A nanobody against bacterial ribosomal protein bS20

An exposed leucine stands on a helix of bS20, a protein of the bacterial small ribosomal subunit, beside a second helix bearing methionines and lysines. No binding has been measured; the structures and outcomes described here are all computed.

Target sequence: MPNLKSSKKRARQAIKRTAYNRYWRKTMKTYIKKARKAILAGNLEEARKLVYDAQRMIDKVASKGVIHKREAARRKSRIMGMLAKAEKSMAQTQE

Starting nanobody: QVQLQESGGGLVQAGGSLRLSCAASGNEKYLIIMGWYRQAPGKEREFVAAIFLGGDTFYADSVKGRFTISRDNAKNTVYLQMNSLKPEDTAVYYCASYAADYWGQGTQVTVSS

Numbering is sequential along each chain and follows no antibody scheme. The target's leucine, Leu40, initially meets binder Ile33 in CDR1, Phe47 in the framework and Tyr98 in CDR3. Binder Ile32 and the CDR2 loop lie along the second helix, between target Arg78 and Thr93. Each step modifies the running best, at first the starting nanobody.

Step 1. The binder bearing p.Ile32Ala + p.Tyr98Asn is predicted to engage the target far more tightly than the starting design does. Ala32 keeps target Ser89 and Met90 but releases Thr93. Asn98 replaces the ring's contact with target Leu40 by light touches on Leu40, Ala41, Gly42 and Met90. Binder Ile33 gains target Ala86 and Met90, and binder Phe52 gains Met82, although CDR2 loses a salt bridge and a hydrogen bond. Smaller side chains may let their neighbours settle closer, but neither mutation can be credited alone. Both are carried forward.

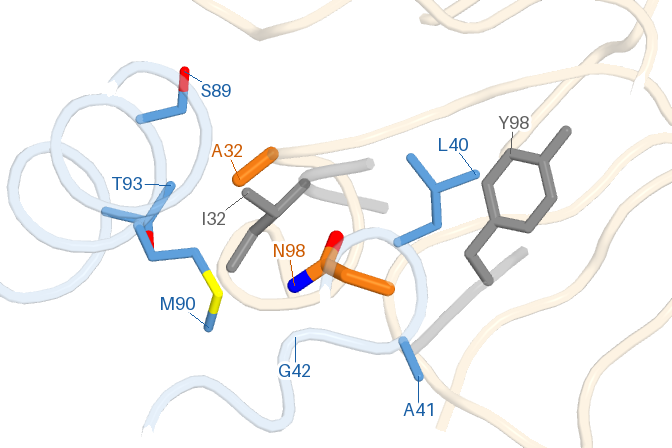
p.Ile32Ala + p.Tyr98Asn, with old side chains gray, new ones orange, and target residues, including Leu40, Ser89 and Met90, blue. Throughout, dashed lines are the polar contacts of just the one model drawn; only those that persist from model to model count as bonds in the text.

Step 2. Modelled binding after p.Asn98Asp is much weaker. The light contacts of Asn98 give way to a complex that cannot be reliably placed. Aspartate has nearly the same shape, so the likely cost is a charge beside target Leu40 and Met90, or the loss of the amide's hydrogen-bond donor.

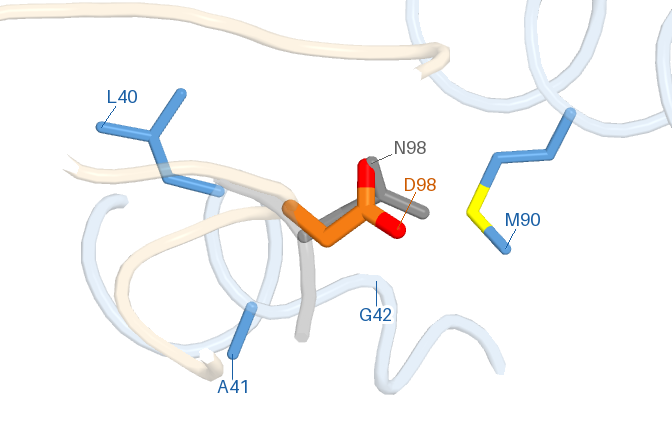
p.Asn98Asp, overlaid on the earlier pose, beside target Leu40, Ala41, Gly42 and Met90.

Step 3. p.Asn98Ser is worth a look, because it is predicted to impair binding. Serine still grazes target Leu40, Ala41 and Gly42 but no longer reaches Met90. It remains neutral and polar, yet may be too short to span the two helices.

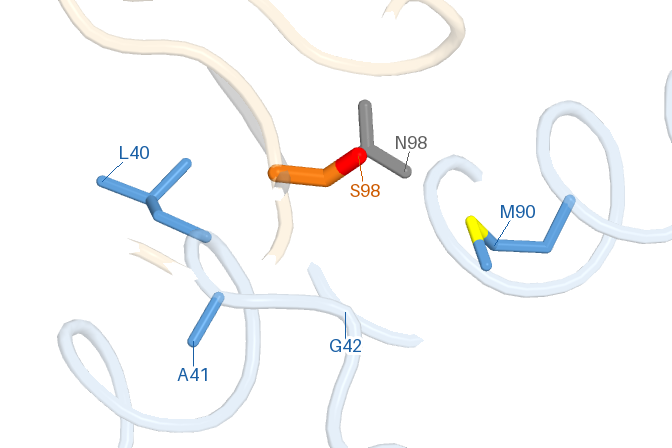
p.Asn98Ser beside target Leu40, Ala41, Gly42 and Met90.

Step 4. For p.Phe52Arg, the computed binding outlook is strongly negative. The CDR2 phenylalanine lies against target Leu40, Met82, Lys85, Ala86 and Ser89; with arginine, no dependable arrangement emerges. A flexible cation probably suits neither this largely nonpolar patch nor its lysine.

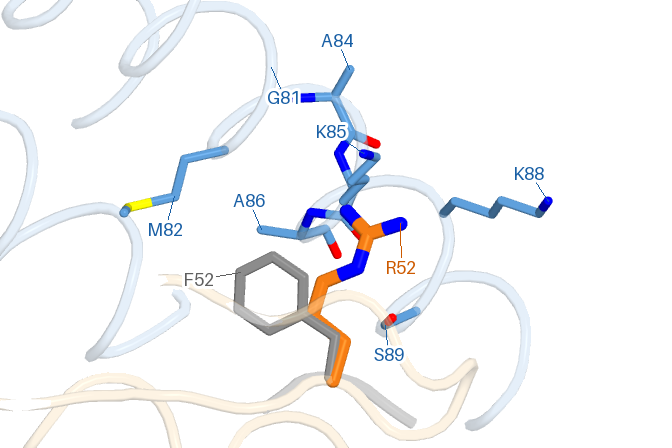
p.Phe52Arg, overlaid on the earlier pose, near target Met82, Lys85, Ala86 and Lys88.

Step 5. The bottom line on p.Ile33Tyr is much poorer predicted binding. Tyrosine retains isoleucine's contacts with target Leu40, Ala86 and Met90, and also touches Ile39 and hydrogen-bonds to its backbone. These contacts do not explain the loss, though the ring may fit awkwardly between the helices.

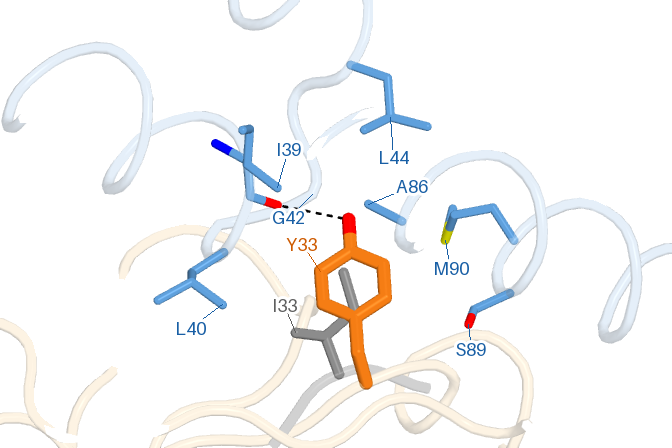
p.Ile33Tyr among target Ile39, Leu40, Ala86 and Met90.

Step 6. Carrying p.Phe52Ile + p.Asn98Ile, the modelled complex appears far less stable than the running best. The broad contact of Phe52 and the light touch of Asn98 are exchanged for branched aliphatic groups whose placement is uncertain. Either mutation, or both, could be responsible.

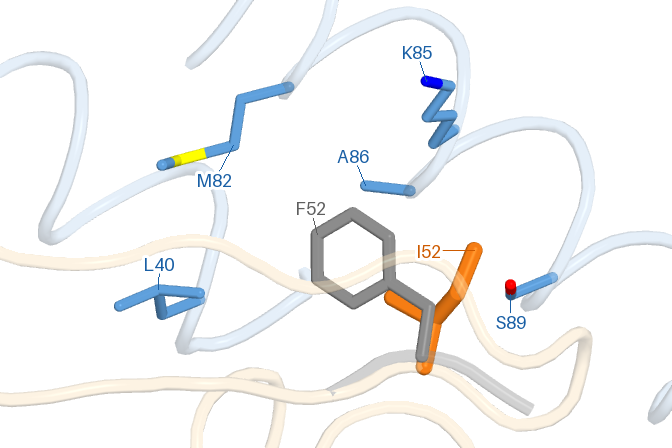
p.Phe52Ile, overlaid on the earlier pose, near target Leu40, Met82, Lys85 and Ala86.

Step 7. The binder bearing p.Glu28Asp + p.Ser97Phe is expected to engage the target far less tightly than the running best does. Glu28 in CDR1 brushes target Thr93, and Ser97 in CDR3 brushes Leu40; neither replacement holds a lasting contact. Binder Leu53 gains target Gln92, but Ile33 loses target Met90, suggesting an indirect effect through shifted loops.

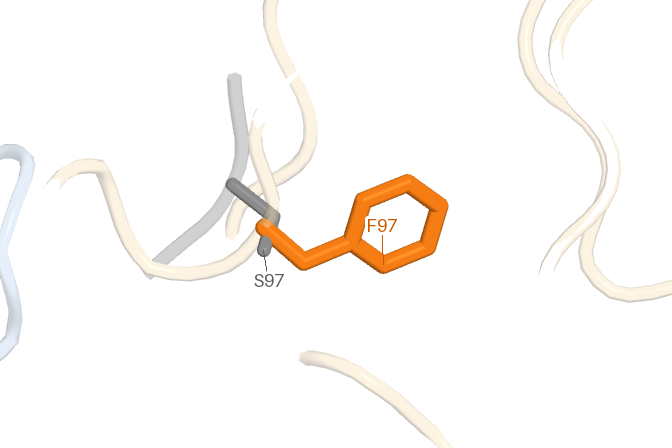
p.Ser97Phe, with no target residue near enough to draw.

Step 8. Predicted binding after p.Ile33Ser is much weaker. Serine stays against target Leu40 and hydrogen-bonds to its backbone, but gives up Ala86 and Met90. Despite some gains elsewhere, binder Ala32 also loses target Ser89 and Met90. A hydrogen bond apparently cannot replace a nonpolar bridge between the helices.

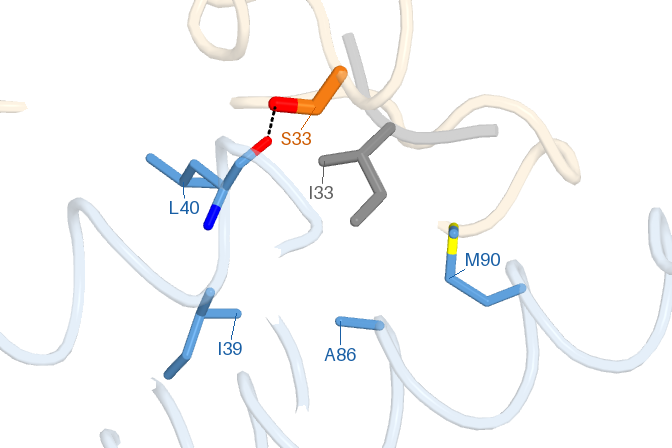
p.Ile33Ser among target Ile39, Leu40, Ala86 and Met90.

Step 9. p.Asn98Val deserves a look, because it greatly impairs computed binding. Valine rests against target Ala41 alone, whereas asparagine also skims Leu40, Gly42 and Met90. A branched nonpolar group may suit this helix end less well than an amide, since helix ends commonly expose polar backbone.

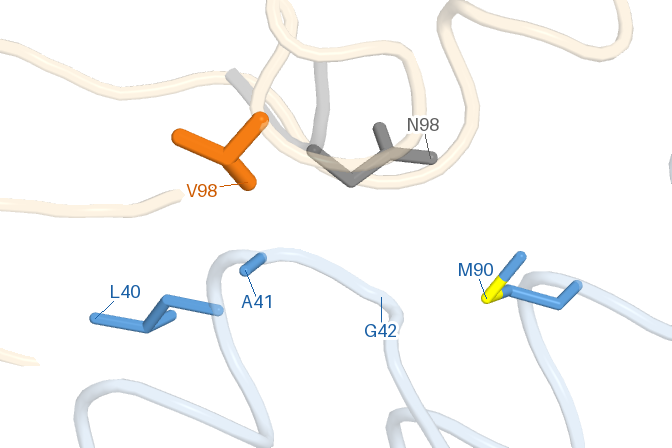
p.Asn98Val beside target Leu40, Ala41, Gly42 and Met90.

Step 10. For p.Phe52Gln, the predicted binding outlook is strongly negative. Without the ring against target Met82, Lys85 and Ala86, the binder has no trustworthy position. Glutamine is neutral, so the loss it shares with arginine points to the missing aromatic surface more than to charge.

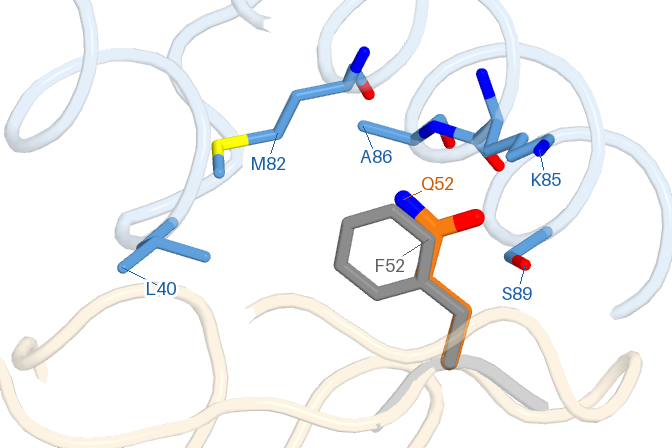
p.Phe52Gln, overlaid on the earlier pose, near target Met82, Lys85 and Ala86.

Step 11. The bottom line on p.Ile33Tyr + p.Asp56Asn is much poorer expected binding. The pair alters the bridge from target Leu40 to Met90 and removes a CDR2 negative charge beside target Lys85; the new contacts cannot be resolved. Tyr33 is already unfavorable alone, so the effect of Asn56 remains unknown.

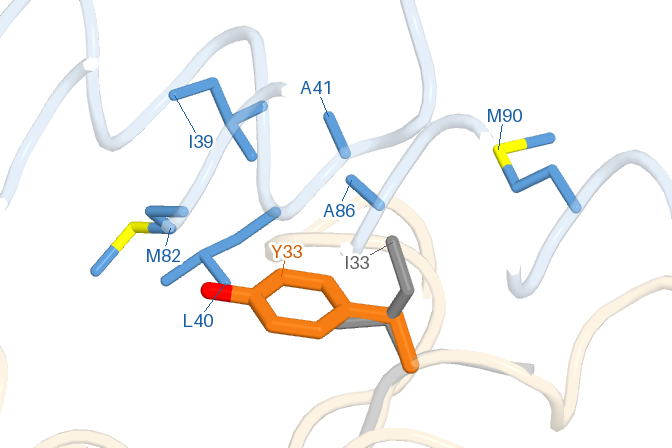
p.Ile33Tyr, overlaid on the earlier pose, among target Ile39, Leu40, Ala86 and Met90.

Step 12. Carrying p.Ala32Gly + p.Leu53Ile, the computed complex appears less stable than the running best. Gly32 loses alanine's contact with target Met90 and only grazes Ser89 and Thr93. Ile53 sits more firmly than leucine on target Ser89, Gln92 and Thr93. Other contacts form at that end, while binder Phe47, Phe52 and Phe58 lose target Arg36, Met82 and Lys85, respectively. The binder may tilt, though neither mutation is isolated.

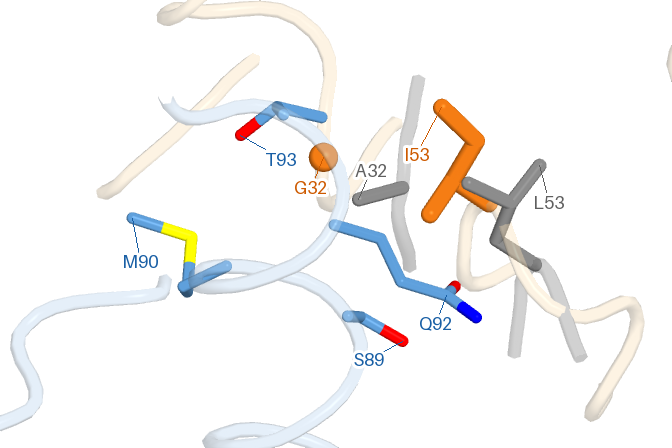
p.Ala32Gly + p.Leu53Ile beside target Ser89, Met90, Gln92 and Thr93.

Step 13. The binder bearing p.Phe58Tyr is predicted to engage the target more tightly than the running best does. This CDR2 ring keeps target Met82 but leaves Gly81 and Lys85. Binder Gly54 gains a backbone hydrogen bond to target Ser89, while framework Asp61 loses its salt bridge to target Arg78. The new hydroxyl has no evident partner, so the benefit may come from repositioning the loop. The mutation is carried forward.

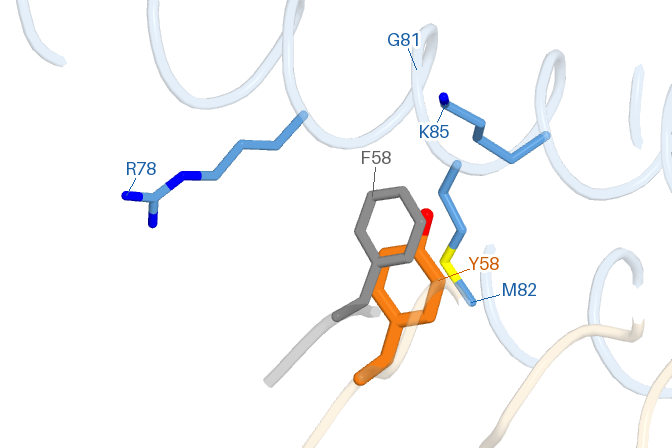
p.Phe58Tyr beside target Arg78, Gly81, Met82 and Lys85.

Step 14. Modelled binding after p.Gly54Leu is stronger. Leucine preserves this CDR2 position's backbone hydrogen bond to target Ser89 and lays a side chain across Lys88, Ser89 and Gln92. Binder Leu53 regains its own backbone bond to that serine, although Ala32 loses contact with it. Lysine and glutamine have nonpolar stems, which leucine plausibly covers. This mutation also joins the running best.

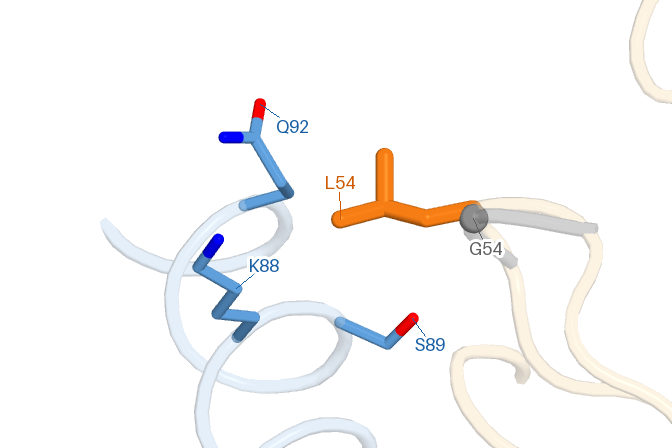
p.Gly54Leu beside target Lys88, Ser89 and Gln92.

Step 15. p.Asn98Asp is worth a second look, because it sharply impairs predicted binding in this background too. Asn98 still skims target Leu40, Ala41, Gly42 and Met90, and aspartate again leaves the complex ill defined. The CDR2 gains apparently cannot offset a carboxylate here.

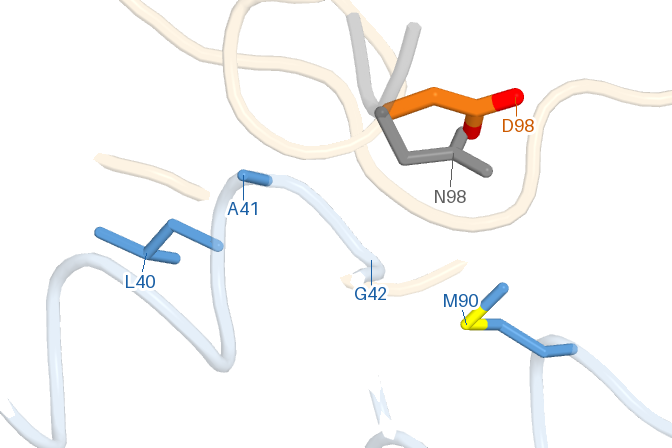
p.Asn98Asp, overlaid on the earlier pose, beside target Leu40, Ala41, Gly42 and Met90.

Step 16. For p.Phe52Tyr, the computed binding outlook is about neutral. The ring stays against target Lys85 and Ala86, exchanging packing with Met82 for a hydrogen bond to its backbone, and binder Ala50 gains target Leu40. Keeping the ring seems to suffice, and the running best retains Phe52.

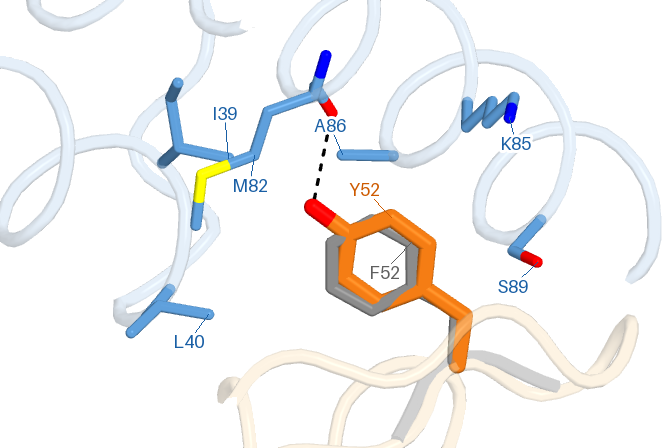
p.Phe52Tyr near target Leu40, Met82, Lys85 and Ala86.

Step 17. The bottom line on p.Phe52Asn + p.Leu53Thr is much poorer predicted binding. No reliable complex remains in which to trace the former contacts with target Met82, Lys85 and Ala86, or the backbone bond to Ser89. Loss of the ring fits earlier steps, but Thr53 may contribute.

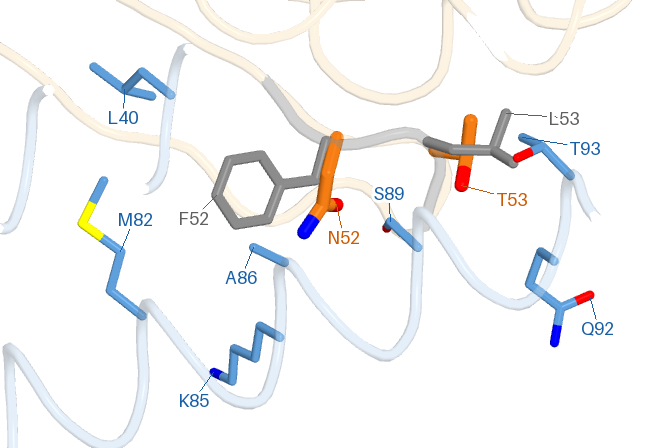
p.Phe52Asn + p.Leu53Thr, overlaid on the earlier pose, near target Met82, Lys85, Ser89 and Gln92.

The best design overall comes from step 14 and carries p.Ile32Ala + p.Gly54Leu + p.Phe58Tyr + p.Tyr98Asn. It is predicted to bind far better than the start, with a confidently modelled interface.

Final sequence: QVQLQESGGGLVQAGGSLRLSCAASGNEKYLAIMGWYRQAPGKEREFVAAIFLLGDTYYADSVKGRFTISRDNAKNTVYLQMNSLKPEDTAVYYCASNAADYWGQGTQVTVSS

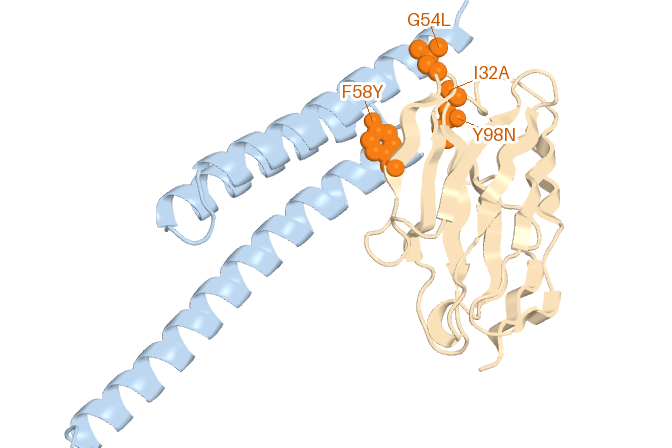
The final complex, with the target pale blue, the binder pale orange and side chains that differ from the start as orange spheres.

The predictions favor a binder that joins the two target helices with well-fitted nonpolar groups. Binder Ile33 spans target Leu40, Ala86 and Met90, with framework Phe47 also covering Leu40. Binder position 52 favors an aromatic ring, phenylalanine or tyrosine, over target Lys85 and Ala86. Around it, Tyr58 meets target Met82, Asp56 forms a salt bridge with target Lys85, and Leu54 covers target Lys88 and Gln92, while Leu53 and Leu54 make backbone hydrogen bonds to target Ser89. The binder's small Ala32 and neutral amide Asn98 are favored as a pair.

The predictions disfavor serine or tyrosine at binder position 33, the nonaromatic replacements tried at 52, and aspartate, valine or, less severely, serine at 98. An added hydrogen bond is not enough to justify changing a side chain that already fits.